# Mutants of a minibinder against a DMP19 domain protein

The target is a DNA mimic protein DMP19 C-terminal domain-containing protein from Bacteroidota.

Target sequence: MKIDDILNLQNEEEIILKIGESIWKKTQYDYDNFSNLNEIERTFIYVDILEGQVNNGGFDQFFFNSSGDYTYEVLEAYENIGAYKTANLISEAINAFPKLPVSKDTETRRITMQDLSEEISEKWNQLDDKFYEYEENIMNYLIEYIKKNKEMI

Starting binder: MRLIIRVEPYGPGRARVLFKYEDDPRRPGFSSLDPKDVAALAKYLAERGLEPVIRPSSSGRELVVDLSNVSEEELLAEVREFFARRR

The two are predicted to dock like this:
């Protein structure tokens, strides 16, 4: 199915699903290497990664899992789609870490997280609640971003 | 910490694969498997001639597989073997 056919679907969730299926296949399911993707496709996949993690288990889950390896790429991706309020939430979650930058190495980051204070965990819970308010409709922002850049997909 | 694996029907001729780490507060739902492991499993299944799809969802990540050449029981066995080989 071509990009124009996908973008003409009536259901936004179906649009995201079809684009996501295509982009994930293009990665050859290699989570450590997105070099086959252009900037537009990487922006899509990074937003998809954080959306899946935070909606499932909050910022705590996002940072604990391999998704947290892409912390700063994810922040940039939300800025790329113009979701600046949500990007600010992500930045606040990052700044709650006792030492910056947040480690790209999964095991190093997990070790740091084992010793985090309850105050940090409570901060992330508050940011999760703000994220769930969905003040910016990320699905819509992402679709508009893809539409603007569809010639590069 | 124990990984629970379920295979459930997902429309005609398809199944979804769900994962949950038992008693892990950071992974409370059935879609809480580390996304790198979801991707690695998808690669494994694709190499074995299955057609896996990683689906974005509001509840996490789902892996959907076309059952035209495999039963749900056989799919579950393949998924369990994947995780057994990683240990």
């Amino acid at each position: 199915m071509k990009i124009d056919d996908i973008l003409n679907l009536q259901n936004e969730e179906e649009i995201i699903l079809k684009i996501g299926e295509s982009i994930w296949k293009k990665t050859q399911y290699d989570y450590d290497n997105f070099s086959n993707l252009n900037e537009i496709e990487r922006t899509f996949i990074y937003v998809d990664i954080l959306e899946g993690q935070v909606n499932n288990g909050g910022f705590d889950q996002f940072f604990f899992n391999s998704s947290g390896d892409y912390t700063y790429e994810v922040l940039e991706a939300y800025e790329n789609i113009g979701a600046y309020k949500t990007a600010n939430l992500i930045s606040e979650a990052i700044n709650a870490f006792p030492k910056l930058p947040v480690s790209k190495d999964t095991e190093t980051r997990r070790i740091t997280m084992q010793d985090l204070s309850e105050e940090i965990s409570e901060k992330w819970n508050q940011l999760d609640d703000k994220f769930y308010e969905y003040e910016e409709n990320i699905m819509n922002y992402l679709i508009e971003y893809i539409k603007k850049n569809k010639e590069m997909i | 910490m124990r990984l629970i694996i379920r295979v459930e029907p997902y429309g005609p001729g398809r199944a979804r694969v769900l994962f949950k780490y038992e008693d892990d507060p950071r992974r409370p739902g059935f879609s809480s498997l580390d996304p790198k492991d979801v991707a690695a499993l998808a690669k494994y299944l694709a190499e074995r001639g299955l057609e896996p799809v990683i689906r974005p969802s509001s509840s996490g990540r789902e892996l959907v597989v076309d059952l035209s050449n495999v039963s749900e029981e056989e799919l579950l066995a393949e998924v369990r073997e994947f995780f057994a080989r990683r240990r």

All structures and effects on binding described here come from computer prediction, not from laboratory measurement.

## The first helix and third strand

The P35K/K43M/V53Y mutant is expected to be a much weaker binder than the starting design. In the start, binder P35 rests against target Y31, Q53 and N65, V53 meets target E21, and K43 lies at the fringe. The mutant cannot be placed reliably on the target. Larger side chains at 35 and 53 may crowd the interface, but there is no dependable structure to show it.

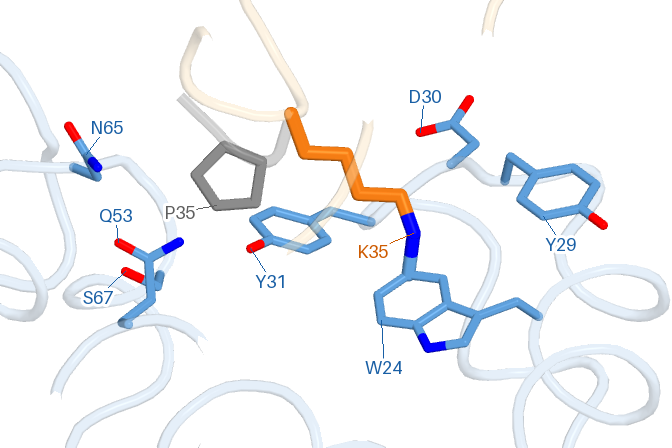
P35K near target Y31, Q53 and N65, with the old side chain in gray, the new one in orange and target residues in blue. These views use one predicted model apiece and draw its polar contacts as dashes; the text follows the consensus of the predictions, so the two can differ.

With R27K/L33Q/I54P/P56A, computed binding goes up sharply, and this mutant becomes the running best. Binder Q33 hydrogen-bonds through its backbone to target Q53, where leucine had no lasting contact. A56 gains a backbone hydrogen bond to target D48, plausibly because alanine has the amide hydrogen that proline lacks. P54 keeps isoleucine's contacts with target W24 and Y29, while K27 stays peripheral. Binder R14 also gains a salt bridge to target E14.

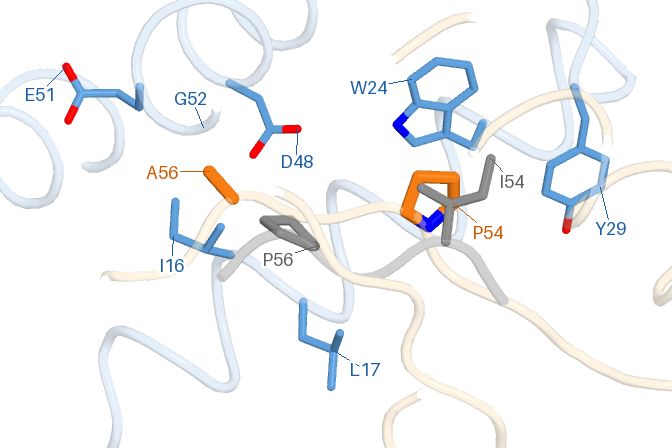
P56A and I54P, with target W24, Y29, D48 and E51.

## The edges of the sheet and the loops

R14A/D34S/G60Q is expected to be a much weaker binder than the running best, and its position on the target is uncertain. It removes the charges that pair binder R14 with target E14 and binder D34 with target R110. D34 also hydrogen-bonds to target S66. Either loss could matter, as could putting glutamine where binder G60 passes close to target G52 and N56.

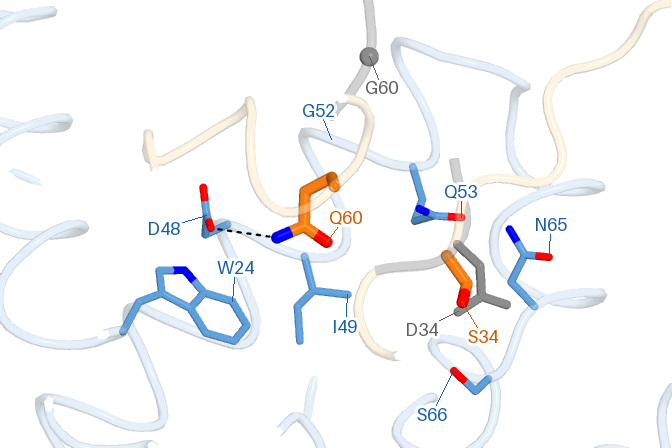
D34S and G60Q, with target G52, Q53, N65 and S66.

Computed binding also goes down steeply for R55K/G60A/V64N. Binder R55 and V64 both lie against target L17. K55 forms a salt bridge with target E13 instead, and polar N64 loses contact, while binder R14 parts from target E14. A60 adds packing against target G52, Q53 and N56, which apparently cannot make up for these losses.

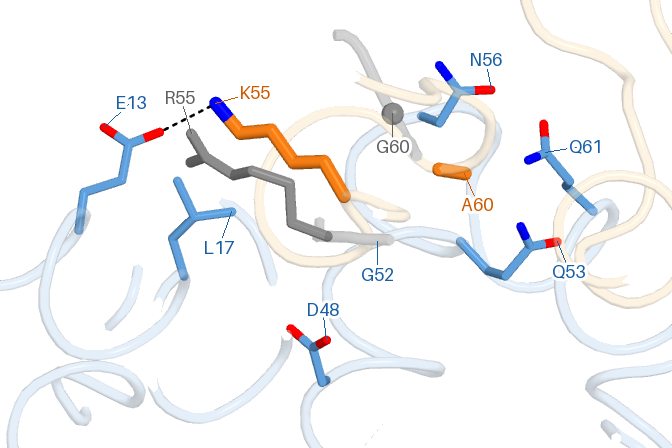
R55K and G60A, with target E13, L17, G52, Q53 and N56.

The R26P/V53L/P54N/G60A mutant is expected to be a far weaker binder, and no trustworthy complex emerges. In the running best, binder V53 covers target L17 and E21, and P54 lies against target W24 and Y29, whereas R26 and G60 only graze the surface. Disturbing the third strand's nonpolar contacts is one possible cause.

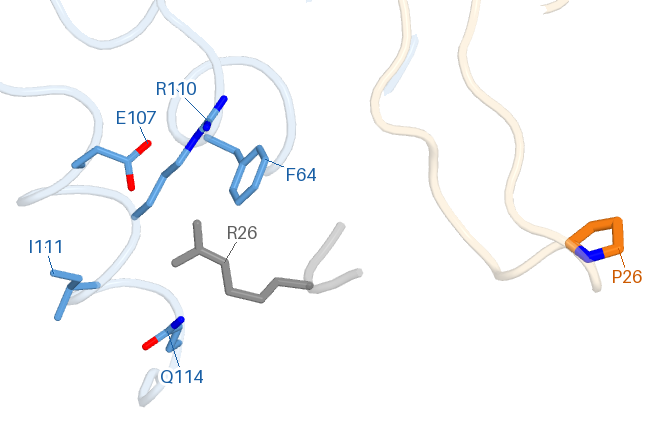
R26P near target F64 and R110, with the mutant laid onto the earlier design's pose.

For R14E/K27D/K36Q/K43E, computed binding goes down a long way and the binder docks differently. The mutations remove the salt bridges from binder R14 to target E14 and from K36 to target D32, along with K43's packing on target Y29. Of the new side chains, only E14 finds a partner, target N88. So large a shift toward negative charge probably suits this acidic surface poorly.

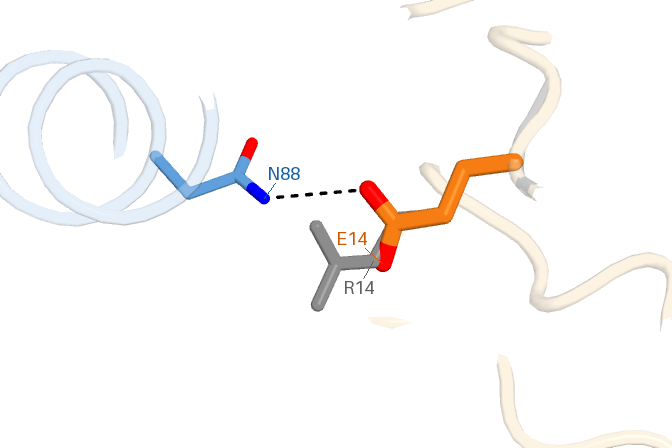
R14E and target N88, with the old binder laid onto the new pose.

R26K/A39Y/A46G/A56R is expected to be a much weaker binder, with no reliable docking position. Binder A39, A46 and A56 fit against target W24, Y29 and D48, respectively, while R26 is marginal. Tyrosine and arginine need far more room than alanine, and glycine tends to destabilize a helix, so the mutant may fail in several ways.

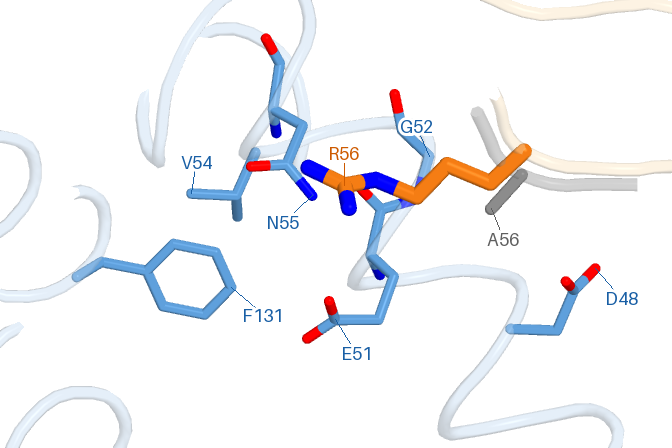
A56R near target D48, E51 and G52, with the mutant laid onto the earlier design's pose.

Computed binding goes down with D24G/K27V/P54N/S58D. Binder positions 24, 27 and 58 have little contact before and none that persists afterward. N54 still touches target W24 and adds a backbone hydrogen bond to it, but leaves target Y29, as do binder A42 and K43. This suggests that covering the tyrosine ring is worth more than the new bond.

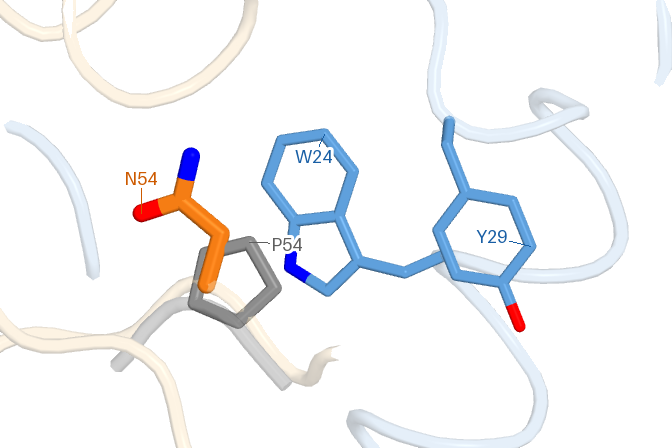
P54N, with target W24 and Y29.

## The loop before the first helix and its neighbors

K27R/S32N/S59E is expected to be a stronger binder and is carried forward as the running best. Restoring arginine at binder position 27 now gives a salt bridge to target D60 and packing on target F64, which lysine only brushed. N32 hydrogen-bonds to target N65, where serine had no steady partner. E59 loses a backbone bond to target N56, but binder K20 gains a hydrogen bond to that residue.

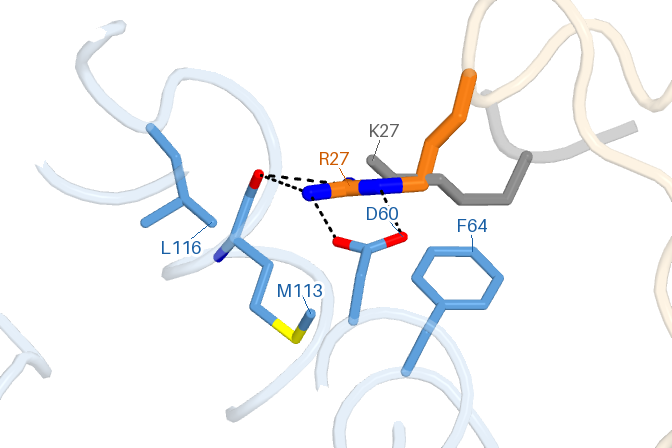
K27R, with target D60 and F64.

With R27K/P35A/E51Y/A56H, computed binding goes down markedly and the binder shifts. Binder K27 loses arginine's hold on target D60 and F64, and A35 loses proline's packing on target Y31, Q53 and S67. H56 trades the backbone bond to target D48 for contacts with target G52 and Q53. Y51 relieves a like-charge pairing with target E21 and packs there, evidently without offsetting the rest.

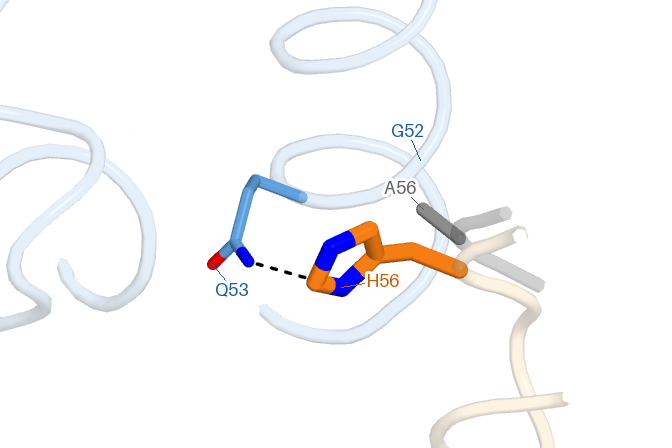
A56H near target G52 and Q53, with the old binder laid onto the new pose.

The R14Q/Q33W/P35L/V64T mutant is expected to be a far weaker binder. Binder Q14 loses the salt bridge to target E14, and T64 leaves target L17. W33 keeps backbone bonds to target Q53 and N65 but not Q61. L35 reaches target W24 and I49 instead of proline's partners. The salt bridges of binder R27 and K36 also disappear, suggesting that the larger residues unsettle the surrounding segment.

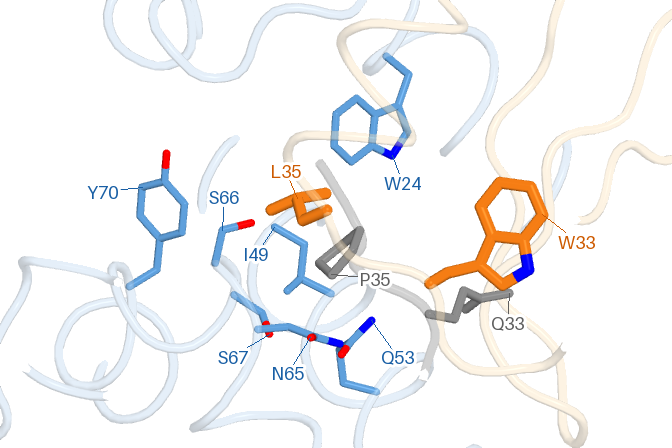
P35L and Q33W, with target W24, I49, Q53 and N65.

L3I/Q33S/V53L also sends computed binding sharply down. Binder position 3 stays away from the target, and L53 meets target L17 and E21 just as valine does. S33 keeps the backbone bond to target Q53 but loses those to Q61 and N65, and neighboring binder N32 also lets go of target N65. Glutamine may help hold this loop in shape, although its effect is not isolated.

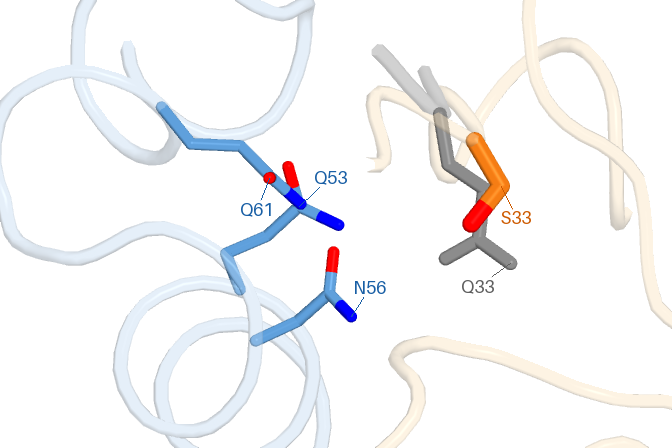
Q33S, with target Q53, N56 and Q61.

R26E/R27I/E51R/A56Y is expected to be a weaker binder. Binder E26 and I27 both leave target F64, and the salt bridge to target D60 is lost. R51 pairs with target E21 but sits near positively charged target K18. Y56 retains the backbone bond to target D48 and adds packing on target W24 and I49. A large residue can therefore fit at 56, and the deficit may lie in the loop.

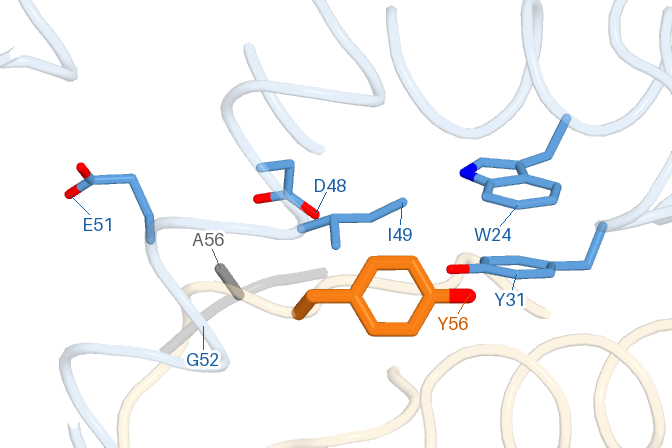
A56Y, with target W24, D48 and I49.

## Charged and polar contacts around the rim

Computed binding goes down substantially with R14E/K36E/K43R, although most of the interface stays in place. Binder E14 and E36 lose the salt bridges to target E14 and D32, and E36 also loses a backbone bond to target S66 while still packing there and on Y31. R43 keeps contact with target Y29 and adds a hydrogen bond to its backbone. The charge reversals are the likeliest cause.

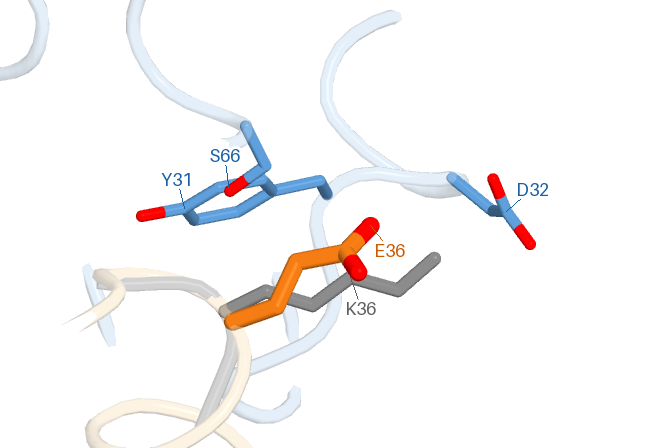
K36E, with target Y31, D32 and S66.

K20V/R27E/Q33K/S57A is expected to be a much weaker binder. Binder V20 cannot make lysine's hydrogen bond to target N56, and E27 loses target D60 and F64, consistent with repulsion by the aspartate. K33 keeps backbone bonds to target Q53 and N65 and adds a hydrogen bond to N56, while A57 remains marginal. Binder N32 also loses target N65, and K36 switches from target D32 to D69.

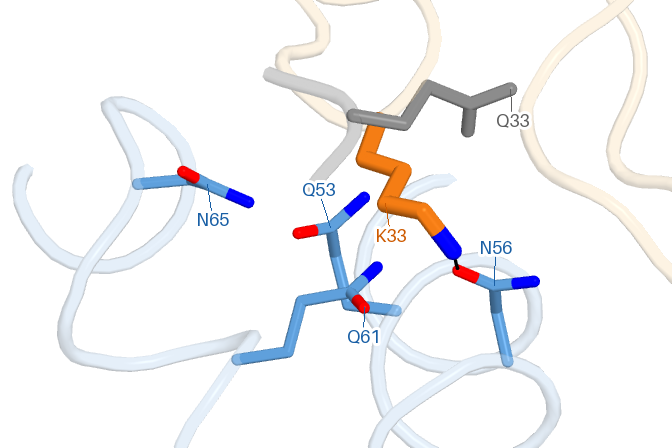
Q33K, with target Q53, N56, Q61 and N65.

For K20E/R26L/S57G/R61L, computed binding goes up, making this mutant the running best. Binder E20 preserves the hydrogen bond to target N56. L26 packs on target F64 without arginine's positive charge beside target R110. G57 gains a backbone bond to target N55, perhaps through glycine's flexibility. L61 gives up a salt bridge to target D48 and rests on target G52. Binder P35, A39 and E59 also gain contacts, with target I49, W24 and N56, respectively.

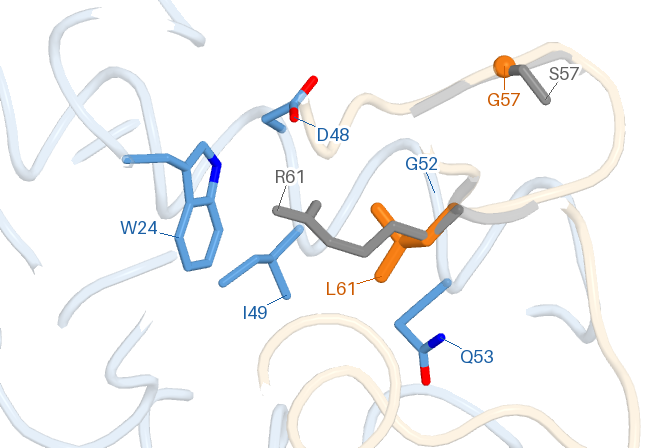
R61L and S57G, with target D48, I49, G52 and Q53.

The D34N/P54L/S58K/E59Y mutant is expected to be a far weaker binder. Neutral binder N34 keeps a hydrogen bond to target S66 but loses the salt bridge to R110 and the packing on N65. L54, like asparagine earlier, bonds to target W24 and abandons Y29. K58 and Y59 leave their contacts essentially unchanged, so positions 34 and 54 are the likelier causes.

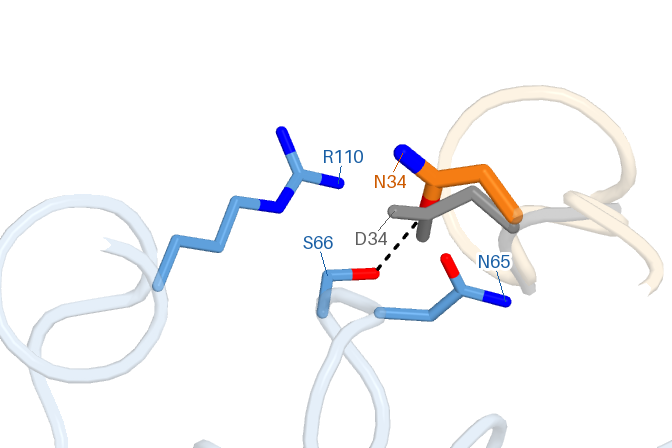
D34N, with target N65, S66 and R110.

With R27L/N32L/P35G/K36M, computed binding goes down heavily. Binder L27, L32 and G35 all lose steady contact, giving up the salt bridge to target D60, the hydrogen bond to N65 and proline's broad packing. M36 makes a backbone bond to target N65 but loses Y31, D32 and S66. Nonpolar side chains cannot replace these polar pairings, and glycine probably loosens the start of the helix.

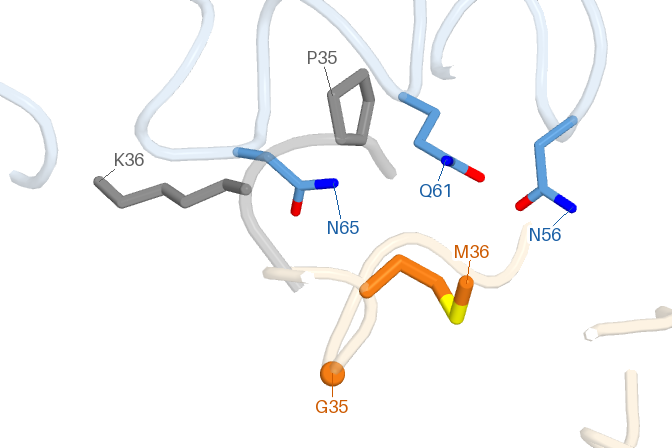
K36M and P35G near target N56, Q61 and N65, with the old binder laid onto the new pose.

## What the target favors

The best design overall differs from the start by K20E/R26L/S32N/L33Q/I54P/P56A/S57G/S59E/R61L, with position 27 back at arginine. It is expected to be a much stronger binder than the start, and its interface is predicted with confidence.

Final binder: MRLIIRVEPYGPGRARVLFEYEDDPLRPGFSNQDPKDVAALAKYLAERGLEPVPRAGSEGLELVVDLSNVSEEELLAEVREFFARRR

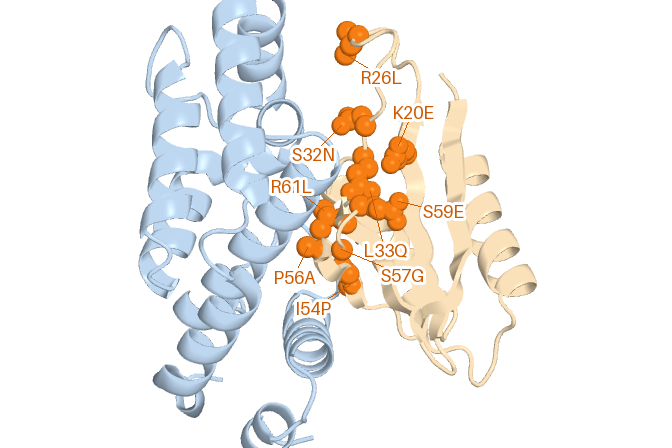
The final complex, with the target in pale blue, the binder in pale orange and side chains that differ from the start as orange spheres.

Every mutant combines several mutations, so preferences at single positions are inferences. The predictions favor a binder that covers target W24, Y29 and Y31 with compact nonpolar side chains: P35, A39, A42 and A46 on the first helix, and P54 on the third strand. Binder V53 and V64 cover target L17, and L26 meets target F64.

Hydrogen bonds extend this contact. Binder N32 and the backbone of Q33 engage the patch around target Q53, Q61 and N65. The backbones of binder A56, G57 and E59 meet target D48, N55 and N56, which argues against proline at 56.

Charge is favored where it has a partner: binder R14 with target E14, R27 with D60, K36 with D32, and D34 with R110. Positive charge is not a general advantage, since the best design sheds it at 20, 26 and 61. The predictions argue against neutralizing or reversing the paired charges, replacing P35, or substituting P54 in ways that uncover target Y29. New contacts elsewhere do not appear to repay those losses.